# Antibody variants against a cyanobacterial thioredoxin family protein

The target is a thioredoxin family protein from Cyanobacteriota: MRQNRLILFSRAGCCLCEGLEARLRKLALEHLTPPLTLSVIDIDGADVTSEENARYSLEIPVLFIELKSPVRRFELPRVSPRLTEEGLLNWLKKNLQEKMERI

The starting Fv, with its heavy (H:) and light (L:) chains each numbered sequentially: VH: QVQLVQSGAEVKKPGASVKVSCKGSGYTFTNYEMHWVRQAPGQRLEWIGEIDPHDGDAKYNQKFKGRVTLTVDISASTAYMELSSLRSEDTAVYYCARDELVTNGFIWGQGTLVTVSS VL: DVVMTQSPLSLPVTPGEPASISCRSSQSLLFDDDYSFLNWYLQKPGQSPQLLIYGASNRFSGVPDRFSGSGSGTDFTLKISRVEAEDVGVYYCMQLTGYPFTFGQGTKVEIK

Co-folded model of the target and the binder:
């Protein structure tokens, strides 16, 4: 299926990453416009090139939006660790809508 | 290390078909789309299409009007491009390419020369 | 289809001198105020294309800082501040805004 994704660069043992992931998994991401599916990528894992690791390994957690058809990705601002689940959802809606309006 | 290895060069006659393979390694095959691009001698690069290995959904450049079929074999981590009803104008190097998350660009295979001659 | 037009198509250069390549699109490649869906590739003789610049102006990891990209929307420029022998090959711009993805004609850079 051609599903749009919310991509989280993460690492095991990164407390901020694990906390963000847990909050993201509680959100109804399918209710966003466009709907998103969460994908968590280990920054040290097989899916990541050495160039990607060098760019982001010290900046995690990092979020990207991936739009399908065609595949296009863009980085989201660094998310505040102070956001609640509700704040995080509203932050995602705002950032996503702002980018989609500029397309 | 992400690596894309393509099948060897092919010589075909007009009217035949060719199927080029592209084995991906060093990453989770189903997490990234596979693109196909060709380059005829002295010509610009030309995007053929893309396939999502997760479900086999493909998009095609309309220029190829049903002559191209993209498929995947997930268990072999391999993508295939089949081009039918070959013409001499289809002589080109055919590349597979994985999309790259950060750059929105391509990580390219080594290319496969397909020569169509009578 | 988005038409990508490069100039010049052939660029003989003297080592140590600057080079500049233009790429123009038939429609805007802007995603937002700061990002255009435009990548630059170098294809060295006998090799696959390799990424130099992404998003119009971002150098890919490992690319020397003598390479720079600029421009937004429809008009883009790749500059090489001091051409070296290893820089020979064909340079392509590529748009990523929509199907089909399209490339410029290429600019062949060679040492004279």
């Amino acid at each position: 299926m051609r599903q749009n994704r919310l991509i989280l660069f993460s690492r095991a043992g990164c407390c901020l990453c694990e906390g963000l992931e847990a909050r993201l998994r509680k959100l109804a991401l399918e209710h966003l416009t466009p709907p998103l599916t969460l994908s968590v990528i280990d920054i040290d894992g097989a899916d990541v090139t050495s160039e990607e690791n060098a760019r982001y390994s010290l900046e995690i957690p990092v979020l990207f939006i991936e739009l399908k058809s065609p595949v296009r990705r863009f980085e989201l601002p660094r998310v505040s660790p102070r956001l609640t689940e509700e704040g995080l959802l509203n932050w995602l809606k705002k950032n996503l809508q702002e980018k989609m309006e500029r397309i | 290390q992400v690596q894309l290895v393509q099948s060897g060069a092919e010589v075909k006659k007009p009217g035949a078909s060719v199927k080029v393979s592209c084995k991906g390694s060093g990453y989770t095959f189903t997490n990234y789309e596979m693109h196909w691009v060709r380059q005829a001698p002295g010509q610009r690069l030309e995007w053929i299409g893309e396939i999502d290995p997760h479900d086999g959904d493909a998009k095609y450049n309309q220029k190829f009007k049903g002559r191209v079929t993209l498929t995947v074999d997930i268990s072999a981590s391999t993508a295939y491009m089949e081009l039918s009803s070959l013409r001499s104008e289809d002589t080109a190097v055919y590349y597979c390419a994985r999309d790259e998350l950060v750059t929105n660009g391509f990580i390219w295979g080594q290319g496969t020369l397909v020569t169509v001659s009578s | 289809d988005v038409v990508m037009t490069q100039s010049p198509l052939s660029l003989p250069v003297t080592p140590g001198e600057p080079a500049s390549i233009s790429c123009r699109s038939s429609q805007s490649l802007l995603f937002d105020d700061d990002y255009s869906f435009l990548n630059w590739y170098l294809q060295k003789p006998g090799q696959s294309p390799q990424l130099l610049i992404y998003g119009a102006s971002n150098r890919f990891s490992g690319v020397p800082d003598r390479f720079s990209g600029s421009g937004s929307g429809t008009d883009f420029t790749l500059k090489i501040s001091r051409v070296e022998a290893e820089d020979v090959g064909v340079y392509y711009c590529m748009q990523l805004t929509g199907y089909p993805f399209t490339f410029g004609q290429g600019t062949k850079v060679e040492i004279k």

All structures and effects on binding are computed estimates, untested by experiment.

## Step 1: H:E33H

Q: Would dropping H:E33H from the panel mean missing a better binder?

A: No, predicted binding declines sharply. In CDR-H1, H:Glu33 forms salt bridges with the target's Arg2 and Lys68 and rests against Val71. The variant yields no reliable model of the complex, but a mostly neutral histidine probably suits these basic neighbors less well. The starting design remains the parent, the best design so far.

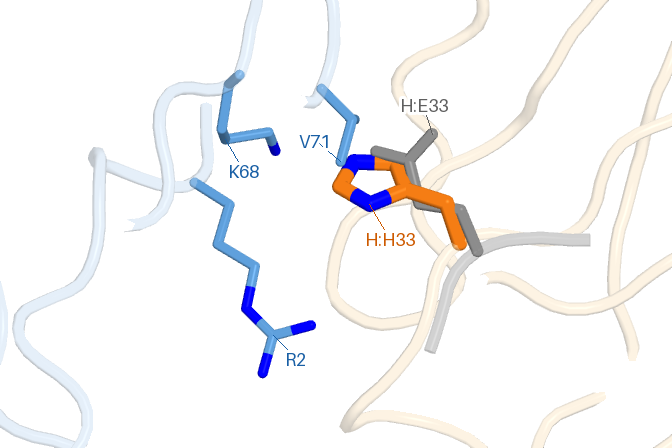
H:E33H is shown with target Arg2, Lys68 and Val71, with the old side chain gray, the new one orange and target residues blue. In every panel, a dashed line is a polar contact in that particular model; only those that persist from model to model count as bonds in the text.

## Step 2: H:D57S

Q: Is H:D57S likely to harm binding?

A: No, it is predicted to be neutral. H:Asp57 in CDR-H2 lies against target Arg2 and forms a salt bridge with it, whereas serine makes no consistent contact. The bridge may be dispensable because H:Glu33 and H:Glu50 also pair with that arginine. The parent is unchanged.

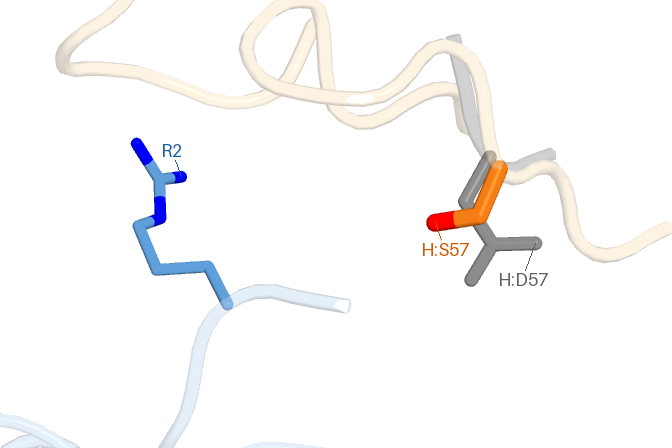
H:D57S is shown with target Arg2.

## Step 3: L:F31Q

Q: Does L:F31Q outperform the parent at binding?

A: No, they are predicted to perform alike. L:Phe31 in CDR-L1 touches target Phe74, Lys99 and Ile103, while glutamine reaches only Phe74. H:Asn104 also loses its contacts with target Arg73, and L:Asp33 its salt bridge to Arg102. These interactions apparently add little overall. The parent stays.

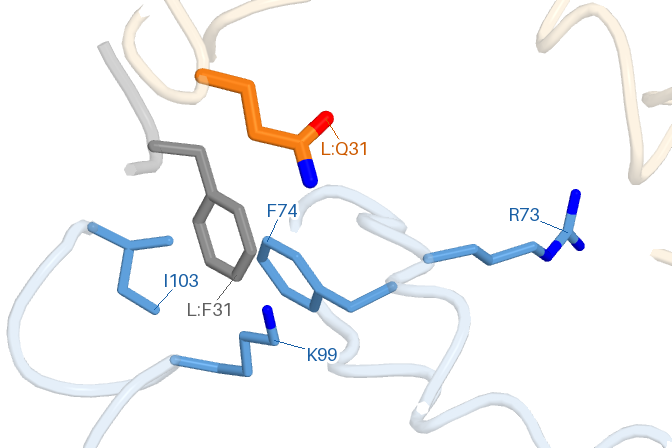
L:F31Q is shown with target Arg73, Phe74, Lys99 and Ile103.

## Step 4: H:E33G/H:D55I

Q: If I introduce H:E33G/H:D55I, does binding go down?

A: Yes, predicted binding drops steeply, and the pair is discarded. Glycine removes the charge that H:Glu33 offers target Arg2 and Lys68. In CDR-H2, isoleucine replaces an aspartate that hydrogen-bonds to the backbone of target Met1. No dependable structure emerges. Losing H:Glu33 could be enough, given step 1, but the two effects cannot be separated.

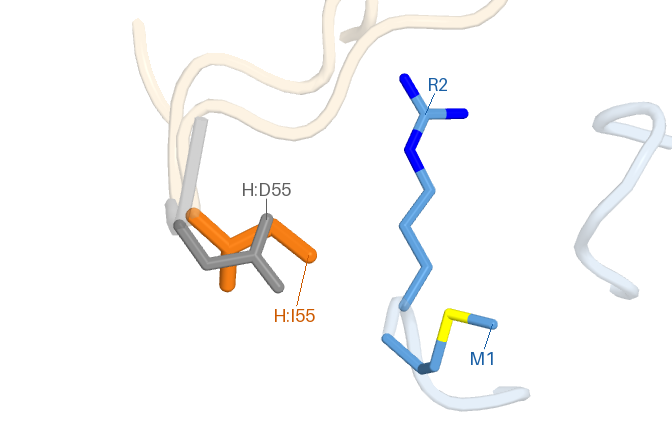
H:D55I is shown with target Met1 and Arg2.

## Step 5: H:D55T/L:Y99F

Q: Does H:D55T/L:Y99F leave affinity intact?

A: No, computed affinity falls a long way, so the parent stands. H:Asp55, the partner of target Met1, is again replaced. L:Tyr99 in CDR-L3, which lies against target Ser69 and Pro70, loses its hydroxyl. The modeled complex is too uncertain to interpret, and either change could be responsible.

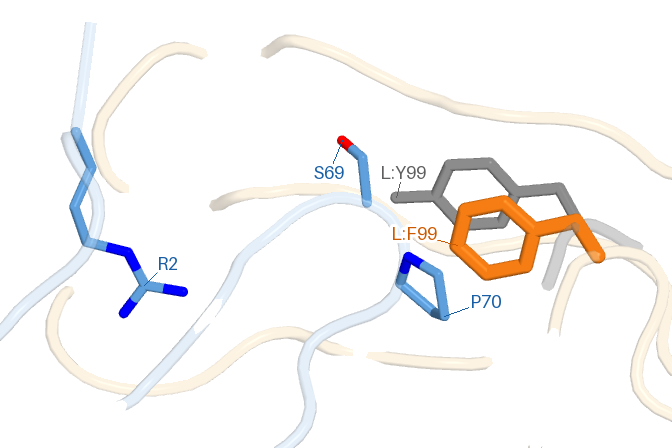
L:Y99F is shown with target Arg2, Ser69 and Pro70.

## Step 6: H:T28H/H:L101I

Q: Is the H:T28H/H:L101I variant a poorer binder than the parent?

A: No, it is predicted to be far better and becomes the parent. In CDR-H1, histidine keeps threonine's hydrogen bonds to target Asp47 and adds packing against it. H:Tyr27 and H:Arg98 also engage Asp47, although H:Tyr32 loses its bond to that residue's backbone.

In CDR-H3, isoleucine retains leucine's contacts with target Ile7, Phe9, Glu52 and Arg73 but leaves Phe64. A closer fit around Asp47 may explain the gain, though neither change is tested alone.

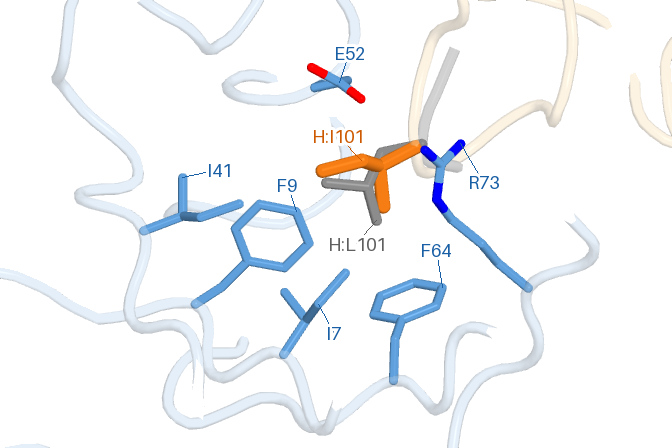
H:L101I is shown with target Ile7, Phe9, Ile41, Glu52, Phe64 and Arg73.

## Step 7: H:D99K

Q: If I leave H:D99K out, do I miss a better binder?

A: No, predicted binding declines, so the aspartate stays. H:Asp99 in CDR-H3 forms a salt bridge with target Arg73. Lysine instead hydrogen-bonds to the backbone of Val71, which probably cannot repay the cost of replacing a complementary charge with a like one.

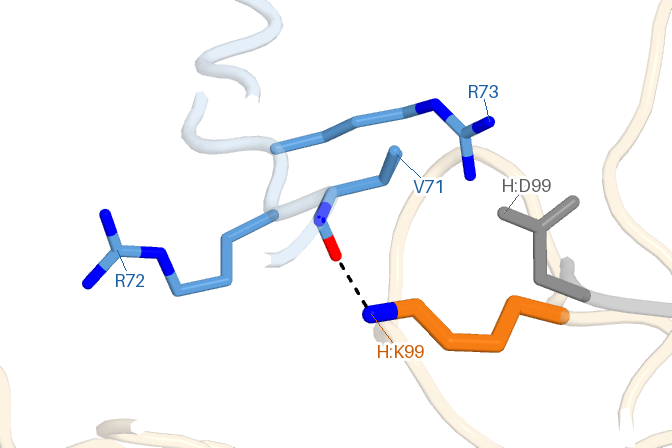
H:D99K is shown with target Val71, Arg72 and Arg73.

## Step 8: H:E33Q/H:N104E

Q: Is H:E33Q/H:N104E likely to be harmful?

A: Yes, it is predicted to weaken binding and is not kept. H:Gln33 still touches target Val71, but the salt bridge to Arg2 becomes a hydrogen bond. In CDR-H3, H:Glu104 preserves asparagine's bond to the backbone of target Arg73. Elsewhere, L:Asp32 loses its bridge to Lys99. A need for negative charge at H:33 would fit all three substitutions there, although this pair does not isolate it.

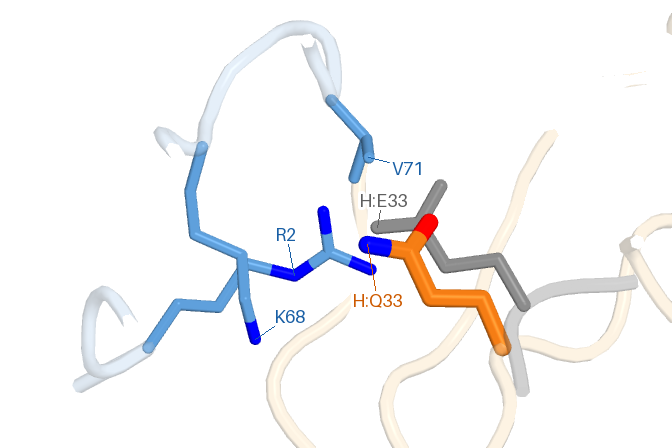
H:E33Q is shown with target Arg2, Lys68 and Val71.

## Step 9: L:T97L

Q: Does L:T97L outperform the parent?

A: Yes, it is predicted to bind better and is carried forward. Both threonine and leucine at this CDR-L3 position only graze target Pro70 and Arg72. H:Asn104 shifts its hydrogen bond from the backbone of target Arg73 to the side chain, and L:Phe31 loses contact with Lys99. The contacts do not clearly explain the gain.

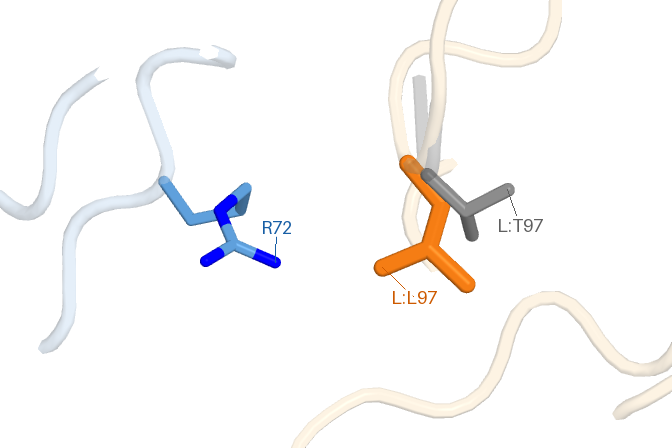
L:T97L is shown with target Arg72.

## Step 10: H:E100D

Q: If I introduce H:E100D, does binding go down?

A: Yes, modeled binding drops, and glutamate is retained. H:Glu100 in CDR-H3 touches and hydrogen-bonds to target Thr49. Aspartate, one methylene shorter, loses both interactions yet remains near the negative charge of target Glu52. It seems to keep the repulsion while giving up the useful reach.

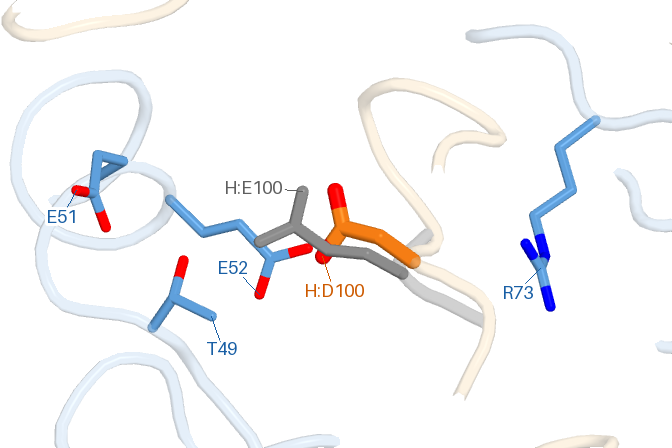
H:E100D is shown with target Thr49, Glu51, Glu52 and Arg73.

## Step 11: L:Y99L

Q: Does L:Y99L leave affinity intact?

A: No, predicted affinity drops greatly, so the parent stays. Here L:Tyr99 hydrogen-bonds to target Arg2 and lies against Ser69 and Pro70. Leucine keeps only the Pro70 contact. Lacking both the flat ring and the hydroxyl, it probably fits this loop less well.

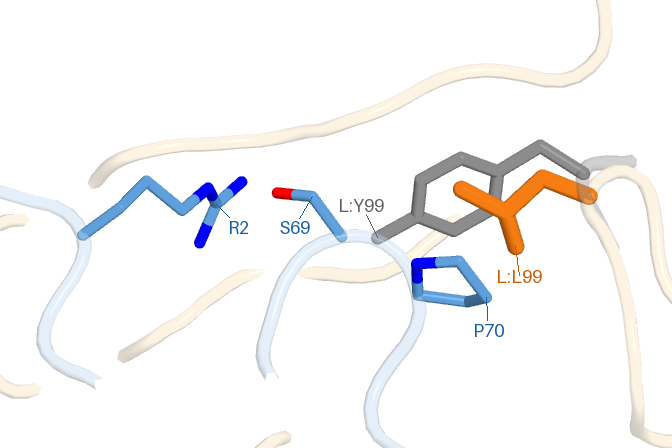
L:Y99L is shown with target Arg2, Ser69 and Pro70.

## Step 12: H:N31R/H:Y32F/L:F37E

Q: Is the H:N31R/H:Y32F/L:F37E variant a poorer binder than the parent?

A: No, it is computed to bind better, and all three changes are kept. In CDR-H1, H:Arg31 preserves the backbone hydrogen bond to target Arg5 and adds a salt bridge to Asp47. H:Phe32 gives up tyrosine's hydrogen bond to Asp47 but still rests against it.

In CDR-L1, L:Glu37 scarcely reaches target Arg72, against which the old ring sat. The new salt bridge is a plausible source of the gain, despite a lost one between H:Asp52 and target Lys68, but no single change can be credited.

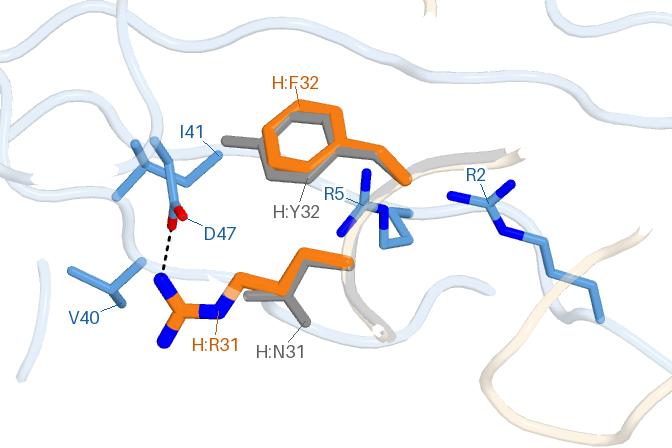
H:N31R/H:Y32F is shown with target Arg2, Arg5, Val40, Ile41 and Asp47.

## Step 13: L:F60R

Q: Would dropping L:F60R mean missing a better binder?

A: Yes, it is predicted to bind better and becomes the parent. L:Phe60 in CDR-L2 sets a nonpolar ring against target Glu51. Arginine maintains the packing and adds a salt bridge, probably a better match for this acidic helix residue. H:Ile107 also gains contact with target Thr49, while L:Phe31 leaves Phe74.

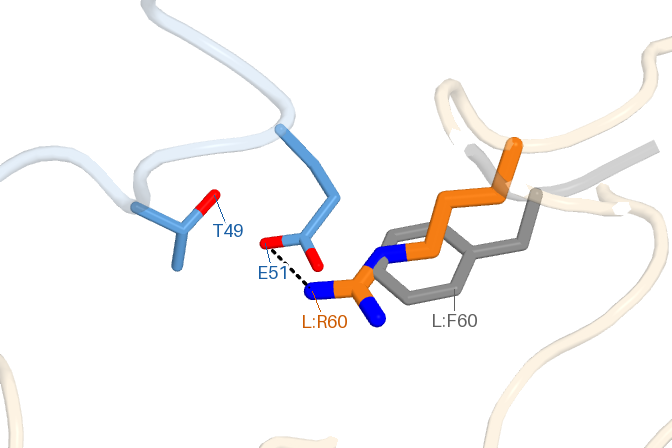
L:F60R is shown with target Thr49 and Glu51.

## Step 14: H:H28T/H:F32Y/L:Y99L

Q: Is H:H28T/H:F32Y/L:Y99L likely to harm binding?

A: Yes, the predicted harm is large, and the set is rejected. H:Thr28 keeps the hydrogen bonds to target Asp47 but loses histidine's packing, while H:Tyr32 touches Asp47 as phenylalanine does. L:Leu99 again loses target Ser69. Step 11 suggests that this change could suffice, so the cost of the two heavy-chain reversions is unclear.

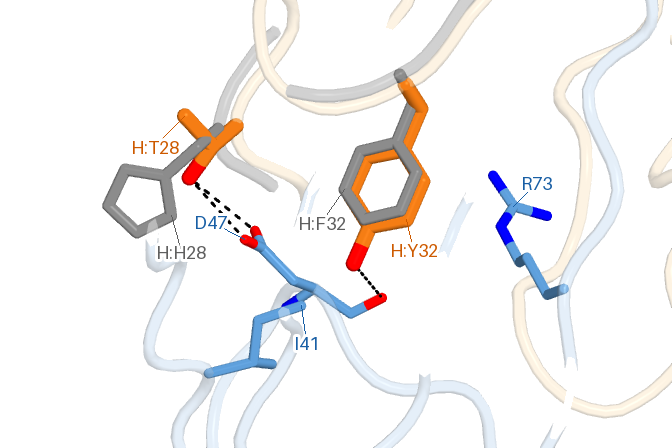
H:H28T/H:F32Y is shown with target Ile41, Asp47 and Arg73.

## Step 15: L:Y99L

Q: Does L:Y99L alone outperform the current parent?

A: No, it is predicted to underperform by a wide margin, and tyrosine stays. Leucine again holds target Pro70 and loses Ser69. In this parent L:Tyr99 shows no hydrogen bond to target Arg2, so the repeated penalty more likely reflects tyrosine's fit against the loop.

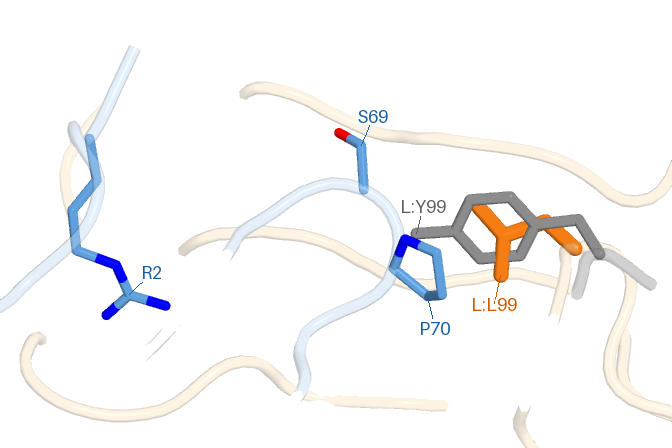
L:Y99L is shown with target Arg2, Ser69 and Pro70.

## Step 16: H:R31K/H:F32T

Q: If I introduce H:R31K/H:F32T, does binding go down?

A: Yes, it is expected to drop, so neither change is kept. H:Lys31 retains the backbone bond to target Arg5 and adds a bond to the backbone of Val40, but touches Asp47 without a salt bridge. The small H:Thr32 loses the ring's contact with Asp47 and only brushes Arg73. A looser hold on Asp47, through either change, may explain the decline.

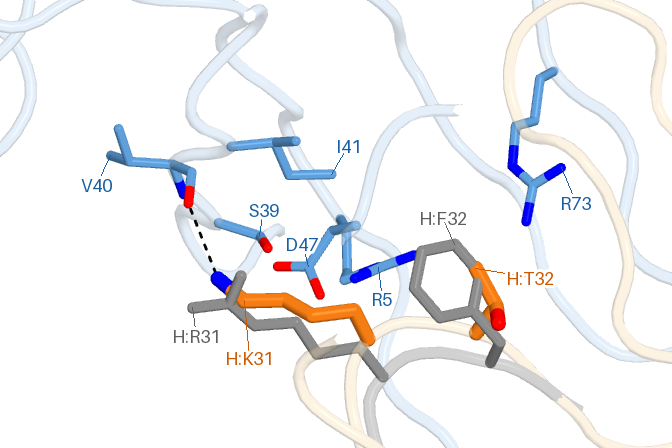
H:R31K/H:F32T is shown with target Arg5, Ser39, Val40, Ile41, Asp47 and Arg73.

## What this target wants from a binder

The best design comes from step 13 and is predicted to bind far better than the start, with a confidently modeled interface. It carries H:T28H/H:N31R/H:Y32F/H:L101I and L:F37E/L:F60R/L:T97L.

Its sequence is: VH: QVQLVQSGAEVKKPGASVKVSCKGSGYHFTRFEMHWVRQAPGQRLEWIGEIDPHDGDAKYNQKFKGRVTLTVDISASTAYMELSSLRSEDTAVYYCARDEIVTNGFIWGQGTLVTVSS VL: DVVMTQSPLSLPVTPGEPASISCRSSQSLLFDDDYSELNWYLQKPGQSPQLLIYGASNRRSGVPDRFSGSGSGTDFTLKISRVEAEDVGVYYCMQLLGYPFTFGQGTKVEIK

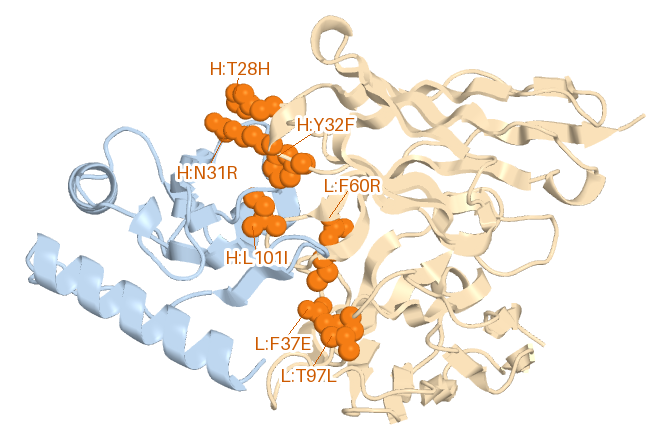
The whole final complex is shown with the target pale blue, the binder pale orange and side chains that differ from the start as orange spheres.

The predictions favor matching charge patch by patch. The acids H:Glu33 and H:Asp99 meet target Arg2 and Arg73, while H:Arg31 and L:Arg60 meet target Asp47 and Glu51. Rings at H:28 and H:32 also flank Asp47, although their support, like that for H:Arg31, comes from combined changes.

They also favor tyrosine at L:99 against target Ser69 and Pro70, and a glutamate at H:100, long enough to reach Thr49. The aliphatic H:Ile101 and H:Val102 cover the hydrophobic surface around target Phe9. Leucine is preferred to threonine at L:97, for unclear reasons.

H:57 tolerates serine and L:31 tolerates glutamine. On these predictions, the changes to avoid are removing the charge at H:33, reversing it at H:99, shortening H:100 and trading L:Tyr99 for leucine.